The target is the archaeal protein translation factor SUI1 homolog.

Target sequence: MPEICPKCGLMKEICACDILEKEEVQTIRVYATKKKFKKLVTIVEGITTDKIEETARELKTKLACGGTAKNGLIVLQGDHKSKVMPLLVSMGYTQSSIAVLQGLQ

Starting minibinder sequence: GNPLLGGPKSNAELVEAMDIRMIRMKYVVIVQKNPRKKRRLIRAVEDFEDEFDRISDDNIDAAIRAFARFKRRFIAILEAQ

Predicted structure:
Amino acid sequence: MPEICPKCGLMKEICACDILEKEEVQTIRVYATKKKFKKLVTIVEGITTDKIEETARELKTKLACGGTAKNGLIVLQGDHKSKVMPLLVSMGYTQSSIAVLQGLQ
Amino acid sequence: GNPLLGGPKSNAELVEAMDIRMIRMKYVVIVQKNPRKKRRLIRAVEDFEDEFDRISDDNIDAAIRAFARFKRRFIAILEAQ
Repeated sequence: MPEICPKCGLMKEICACDILEKEEVQTIRVYATKKKFKKLVTIVEGITTDKIEETARELKTKLACGGTAKNGLIVLQGDHKSKVMPLLVSMGYTQSSIAVLQGLQ
Repeated sequence: GNPLLGGPKSNAELVEAMDIRMIRMKYVVIVQKNPRKKRRLIRAVEDFEDEFDRISDDNIDAAIRAFARFKRRFIAILEAQ
């Protein structure tokens, strides 16, 4: 039986907790990137654990897109980078706490 | 370990979990200030993405091994010097 990371619950071979620990970032980060098979996604990172499911649900509804909230990350299908900031503000997030980033290509 | 947690993850769930970890690792690349390390990290990500796309979900052990190699390469670049 493979060893399981107690923090994230994945087998240690695919756990990335040691790379990802100690990002002391208080901003919400929004960027577009590619998932497997070059599918474009919009990432929203930095939403607190107690709000992430609700925020993801509202974003998916307002954008009419699929997506998931896992591992401290909201992943939205498609390139919605330009629309996410105003939606987060409408949900009560402070605009100065949101950074829209270029992402990787 | 305890059986009250959900059952074993499906191949699709494991692939998604690796994808999500790769996405979070991409943020580490985006904010990298050392341009030489950043280039090497971008190359590591691109190489893994190409390999990962070629591995069928039916061959989950190969996908896990590819991710583990990618992770080791990524860490080595971050810790260089």

All structures here, and all verdicts on whether an edit helps or harms binding, are computed rather than measured.

## Position 30

Problem: What does Ile30Val do to the binder's predicted affinity?

Solution: It lowers it. In the binder's first helix, Ile30 rests against target Tyr31, Leu101, Gly103 and Leu104. Valine is a carbon shorter and may fill this patch less well, though the mutant has no reliable bound structure to inspect. The starting design remains the baseline.

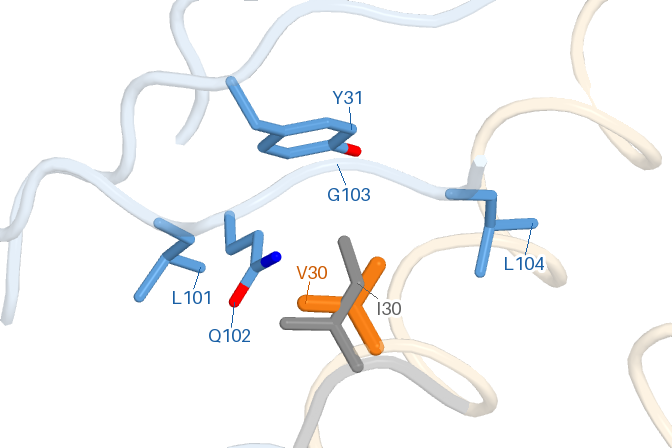
Ile30Val, with the old side chain in gray, the new one in orange, and target residues including Tyr31, Leu101 and Leu104 in blue. Here and below, any dashes link polar atoms that lie close in one sampled model; the text goes by what most predictions agree on, which may be fewer bonds.

## Positions 20, 21, 27 and 30

Problem: Would Ile20Leu, Arg21Gln, Tyr27Arg and Ile30Met strengthen the binder's grip?

Solution: Yes, predicted binding strengthens. Along helix 1, Leu20 reaches target Lys70, while Gln21 adds a contact with target Cys15 and a hydrogen bond to the Ala16 backbone. Arg27 keeps tyrosine's contacts and forms salt bridges with target Glu23 and Glu45, which may offset the like charge of target Arg29 nearby. Met30 covers isoleucine's patch except for target Leu101. No edit can be credited alone, and all four enter the baseline.

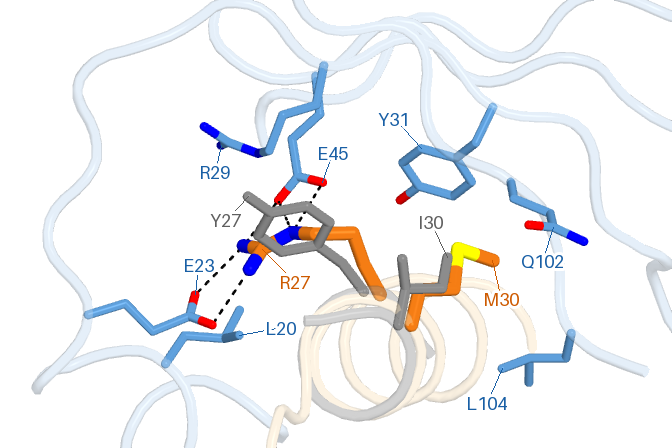
Tyr27Arg and Ile30Met among target Glu23, Arg29, Tyr31, Glu45 and Leu104.

## Positions 2 and 16

Problem: Tighter or looser predicted binding after Asn2Ala and Glu16Ala?

Solution: Much looser, and the mutant cannot be placed with confidence. The binder's loop residue Asn2 has no lasting target contact, and Glu16 in helix 1 only grazes target Lys35. Losing a negative charge near that lysine may matter, but these contacts do not explain so large a drop.

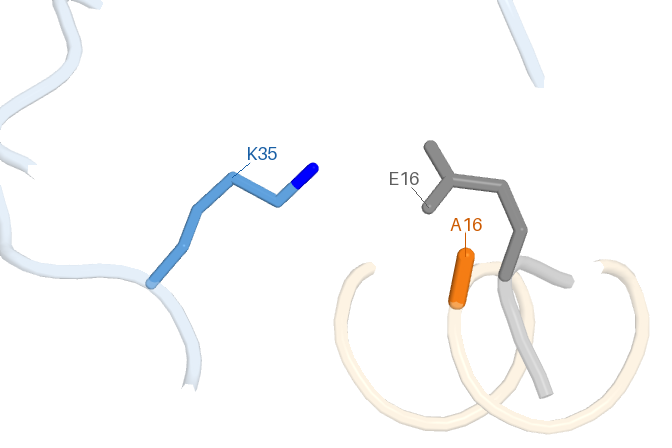
Glu16Ala beside target Lys35.

## Positions 23 and 53

Problem: Rate Ile23Thr with Asp53Met: helps, hurts, or neutral?

Solution: It hurts predicted binding badly, leaving no dependable complex. Binder Ile23 in helix 1 nestles against target Thr33, Ile43 and Leu73, while Asp53 in helix 2 hydrogen bonds to the target's Phe37 backbone. Threonine offers less hydrophobic surface and methionine lacks aspartate's carboxylate, so either edit could be responsible.

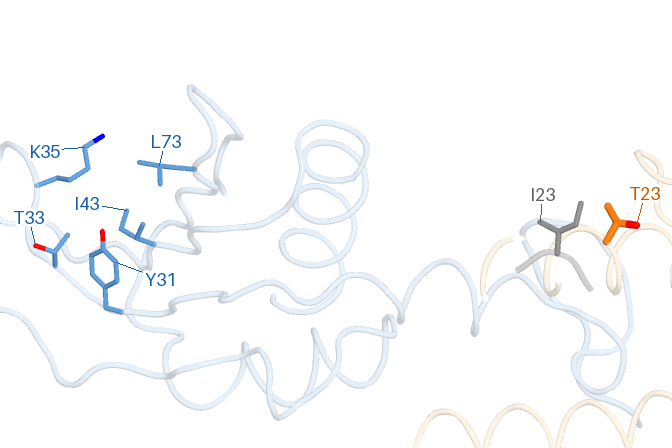
Ile23Thr with target Thr33, Ile43 and Leu73.

## Positions 30, 53, 67 and 68

Problem: Do Met30Phe, Asp53Trp, Phe67Asn and Ala68His tighten or loosen the modelled complex?

Solution: They loosen it greatly, and no convincing arrangement emerges. Bulky rings replace binder Met30 by target Tyr31, Asp53 by target Phe37, and Ala68 by target Glu13. In helix 3, Phe67 also gives up the ring that leans on target Ile14. Crowding and lost hydrophobic contact are both plausible causes.

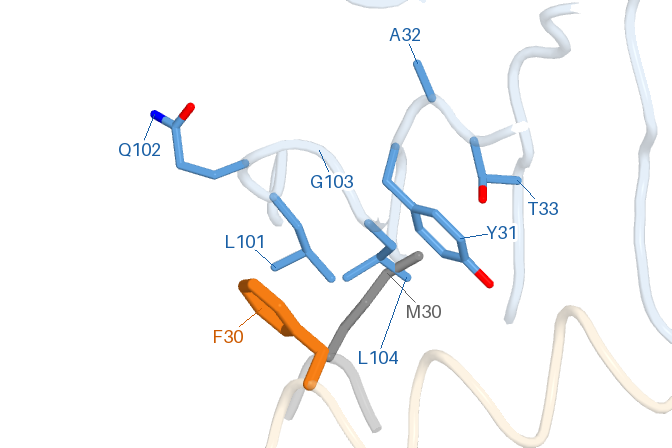
Met30Phe near target Tyr31, Gly103 and Leu104.

## Positions 5 and 30

Problem: How would you characterise the binding outcome of Leu5Pro with Met30Ile?

Solution: Predicted binding is impaired. The binder's loop loses the faint touch of Leu5 on target Gly9, while Ile30 keeps methionine's partners and adds target Leu101. The contacts offer little explanation, although proline might constrain the loop unfavorably.

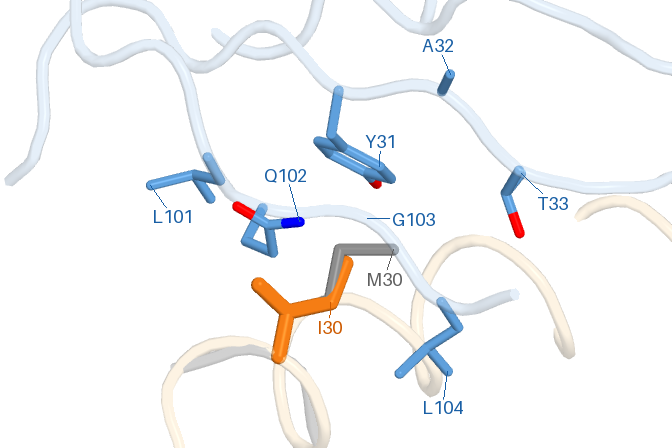
Met30Ile against target Tyr31, Leu101 and Leu104.

## Positions 16 and 67

Problem: What do Glu16Trp and Phe67Tyr do to predicted affinity?

Solution: They lower it sharply, and the binder's placement becomes uncertain. Tryptophan puts a large neutral ring where an acid lay near target Lys35. Tyrosine adds a polar hydroxyl to the ring that meets target Ile14. Either could be a poor match for its surroundings.

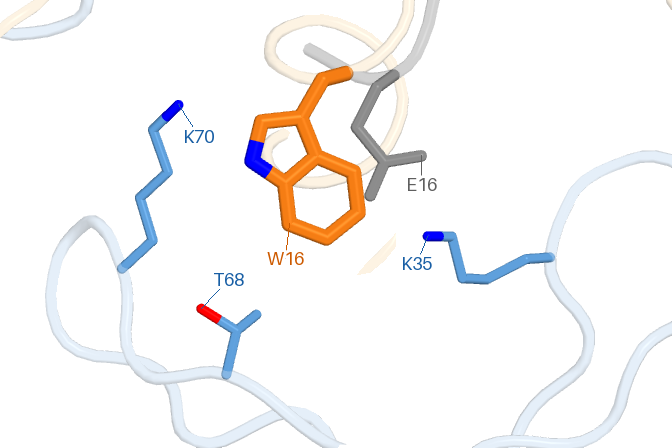
Glu16Trp with target Lys35, Thr68 and Lys70.

## Positions 14, 27, 52 and 64

Problem: Would Leu14Phe, Arg27Ile, Phe52Arg and Ile64Val strengthen the grip on the target?

Solution: No, the predicted grip weakens, with no trustworthy bound model. Isoleucine cannot reproduce binder Arg27's salt bridges to target Glu23 and Glu45, and Arg52 brings positive charge to a position beside target Lys36. Charge may be the trouble, but the mutant also alters Leu14, which skims target Leu10 and Ile14, and Ile64, which touches target Met11.

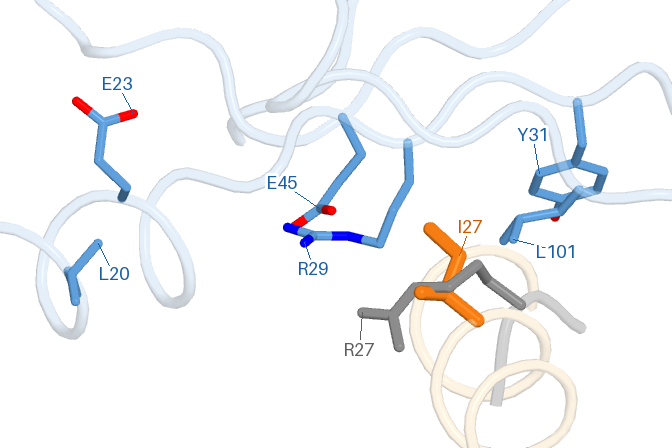
Arg27Ile among target Glu23, Arg29, Tyr31 and Glu45.

## Position 21

Problem: Is binding expected to be tighter or looser after Gln21Phe?

Solution: Looser. Binder Gln21 fits against target Leu10, Cys15 and Ala16 and hydrogen bonds to the Ala16 backbone. A phenyl ring cannot make that bond and may be too bulky, though the mutant's geometry is too uncertain to confirm this.

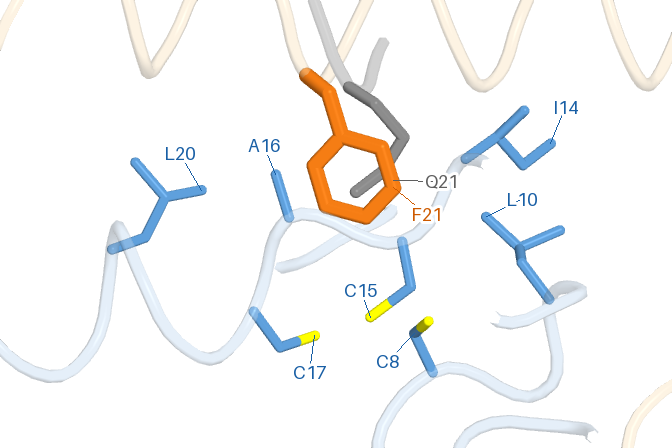
Gln21Phe beside target Leu10, Cys15 and Ala16.

## Position 26

Problem: Does Lys26Tyr help, hurt, or make no difference?

Solution: It hurts predicted binding severely, and the binder finds no clear seat. From helix 1, Lys26 hydrogen bonds to target Thr33 and the Lys34 backbone while lying against Leu104. A rigid tyrosine probably cannot imitate that flexible chain with its polar tip.

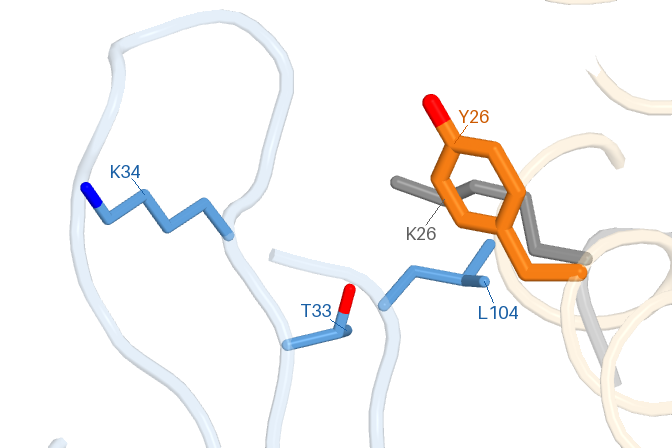
Lys26Tyr with target Thr33, Lys34 and Leu104.

## Position 8

Problem: In the model, does Pro8Tyr tighten or loosen the complex?

Solution: It tightens it. In the binder's opening loop, Pro8 touches only target Leu10. Tyr8 keeps that contact, extends over target Gly9 and hydrogen bonds to the Cys8 backbone. Binder Gly7 also gains a backbone-to-backbone hydrogen bond with target Gly9. Better anchoring of the loop seems to outweigh losses elsewhere, including binder Arg27's salt bridge to target Glu23. Tyr8 joins the baseline.

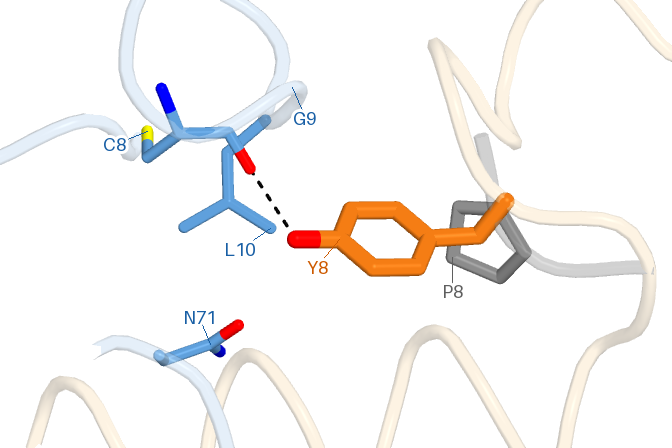
Pro8Tyr alongside target Cys8, Gly9 and Leu10.

## Position 16

Problem: What is the predicted binding outcome of Glu16Arg?

Solution: Greatly impaired binding, with no well-defined complex. In the current baseline, binder Glu16 forms a salt bridge with target Lys35. Reversing the charge likely turns attraction into repulsion, which fits the earlier losses in mutants that removed this acid.

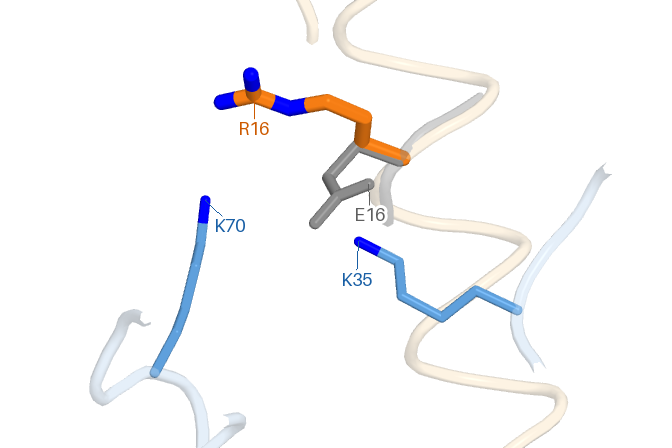
Glu16Arg near target Lys35 and Lys70.

## Positions 8 and 21

Problem: What happens to predicted affinity with Tyr8Pro and Gln21Arg?

Solution: It falls steeply. Both edits restore starting residues, and neither now holds a steady target contact. The binder's loop loses its hydrogen bonds to target Cys8 and Gly9, position 21 lets go of target Leu10 and Ala16, and Glu16 loses its bridge to target Lys35. The edits face the same stretch of target, so their effects may compound.

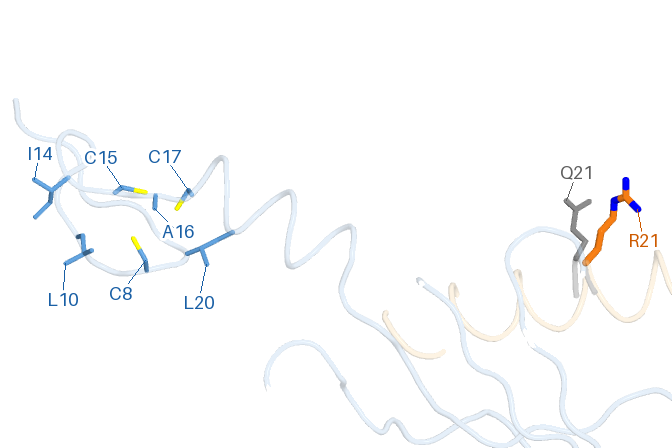
Gln21Arg with target Leu10, Cys15 and Ala16.

## Positions 3, 21, 24 and 64

Problem: Would Pro3Glu, Gln21Leu, Arg24Leu and Ile64Leu give a firmer grip?

Solution: No, the predicted grip is far weaker, and the binding geometry is unresolved. Binder Pro3 and Ile64 have little or no target contact in the baseline. Suspicion therefore falls on Gln21, beside target Leu10 and Ala16, and Arg24, which lies across target Leu20 and Leu73. Leucine may lack the reach or polarity these sites need, but no edit is isolated.

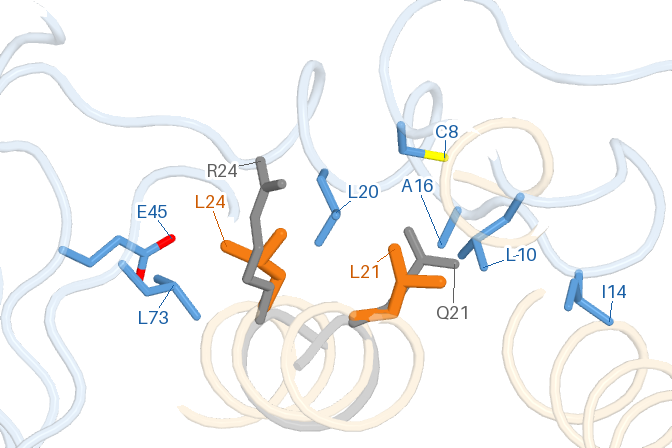
Gln21Leu and Arg24Leu, overlaid on the earlier design's pose, with target Leu10, Ala16, Leu20 and Leu73.

## Positions 27, 49, 53 and 71

Problem: Rate Arg27Tyr, Glu49Ala, Asp53Asn and Lys71Met together: helpful, harmful, or neutral?

Solution: Very harmful to predicted binding. Binder Tyr27 loses the salt bridge to target Glu45, and Asn53 gives up both the bridge to target Lys38 and the bond to the Phe37 backbone. In helix 3, Met71 lacks lysine's hydrogen bonds to the target backbone at Lys12 and Cys15. New nonpolar contacts, such as binder Ala49 against target Phe37, apparently cannot compensate.

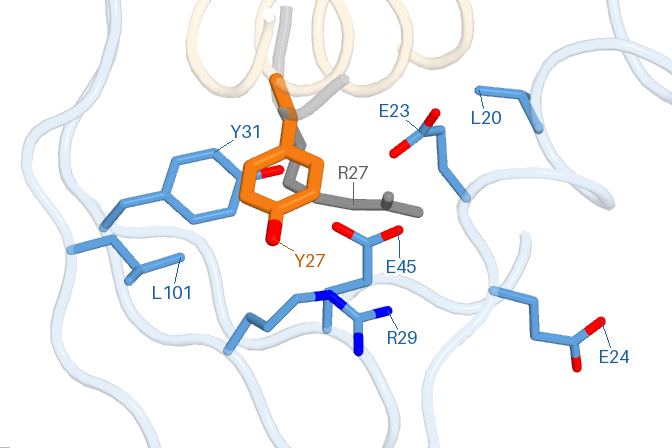
Arg27Tyr among target Glu23, Arg29, Tyr31 and Glu45.

## Positions 31 and 52

Problem: Do Val31Glu and Phe52Trp tighten or loosen the computed complex?

Solution: They tighten it. In helix 1, Glu31 keeps valine's contact with target Leu101 and adds a salt bridge to target Arg29, which no longer sits close to the like charge of binder Arg27. In helix 2, Trp52 retains phenylalanine's contact and backbone hydrogen bond with target Lys36. Better charge pairing is an appealing explanation, but neither edit is tested alone. Both enter the baseline.

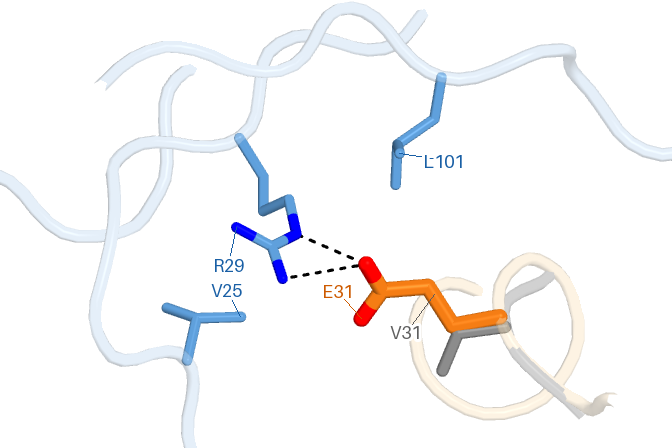
Val31Glu with target Val25, Arg29 and Leu101.

## Positions 20, 30, 64 and 71

Problem: How does predicted binding fare with Leu20Lys, Met30Ile, Ile64Met and Lys71Pro?

Solution: It is heavily impaired. Binder Ile30 and Met64 keep their predecessors' partners, and Lys20 trades contact with target Lys70 for a hydrogen bond to target Thr68. Pro71 is the likeliest culprit, though unproven: it loses the bonds to the target's Lys12 and Cys15 backbone and may distort helix 3.

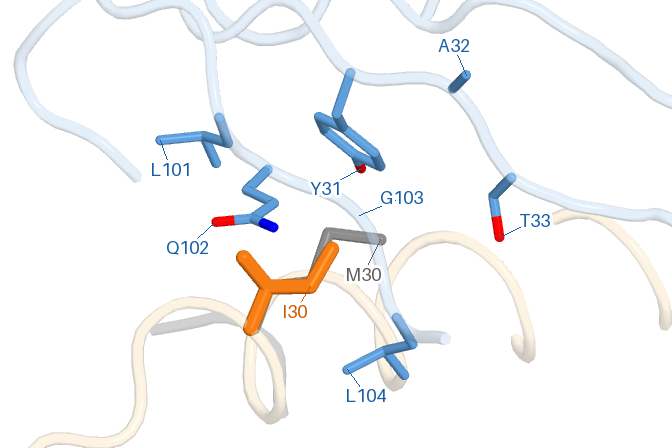
Met30Ile beside target Tyr31, Leu101, Gly103 and Leu104.

## Positions 16, 21, 26 and 71

Problem: What do Glu16Gly, Gln21Arg, Lys26Glu and Lys71Leu do to expected affinity?

Solution: They lower it drastically. Binder Gly16 loses the salt bridge to target Lys35. The other edits forfeit hydrogen bonds to the target backbone: Arg21 at Ile14 and Ala16, Glu26 at Lys34, and Leu71 at Lys12 and Cys15. Those side chains still touch the target, suggesting that contact alone cannot replace polar pairing.

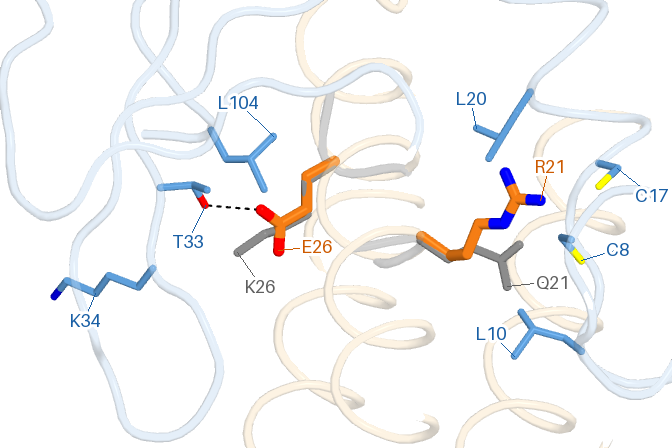
Gln21Arg and Lys26Glu with target Leu10, Thr33, Lys34 and Leu104.

## What the target wants

The best design is the Val31Glu and Phe52Trp mutant, which also carries Pro8Tyr, Ile20Leu, Arg21Gln, Tyr27Arg and Ile30Met. It is predicted to bind far better than the start.

Final sequence: GNPLLGGYKSNAELVEAMDLQMIRMKRVVMEQKNPRKKRRLIRAVEDFEDEWDRISDDNIDAAIRAFARFKRRFIAILEAQ

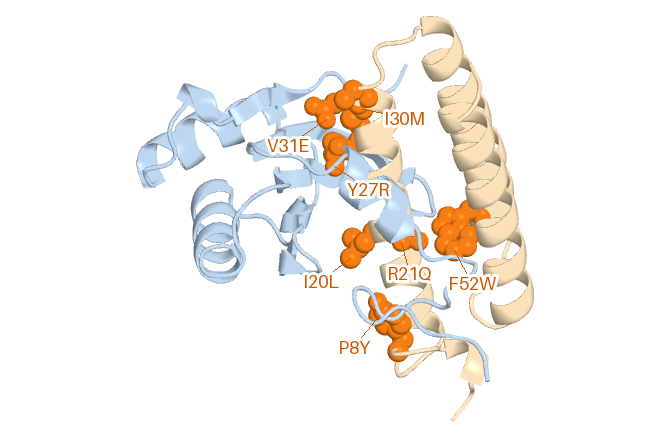
The whole final complex, with the target in pale blue, the binder in pale orange, and side chains that differ from the start as orange spheres.

The predictions favor a binder that offers hydrogen bonds to the target's backbone. Tyr8 reaches target Cys8, Gln21 reaches target Ile14 and Ala16, and Lys26 reaches target Lys34, and each choice is supported by a single-edit mutant. Lys71 does similar work at target Lys12 and Cys15, though it is only tested alongside other edits.

They also favor matched charges: acids at binder positions 16, 31 and 53, facing target Lys35, Arg29 and Lys38 respectively, and arginine at 27, facing target Glu45. Of these, only position 16 is tested alone.

Hydrophobic side chains complete the modelled interface. Ile23 and Met30 in helix 1 cover the target surface around Tyr31, Ile43 and Leu104, and an aromatic residue at 52 lies against target Lys36. From helix 3, Ile64, Phe67, Phe74 and Ile75 cover target Met11, Ile14 and Ile19.

The predictions argue most directly against arginine at binder position 16, phenylalanine at 21, tyrosine at 26 and valine at 30. The combined mutants also caution against proline within helix 3, and against trading the polar anchors for nonpolar side chains.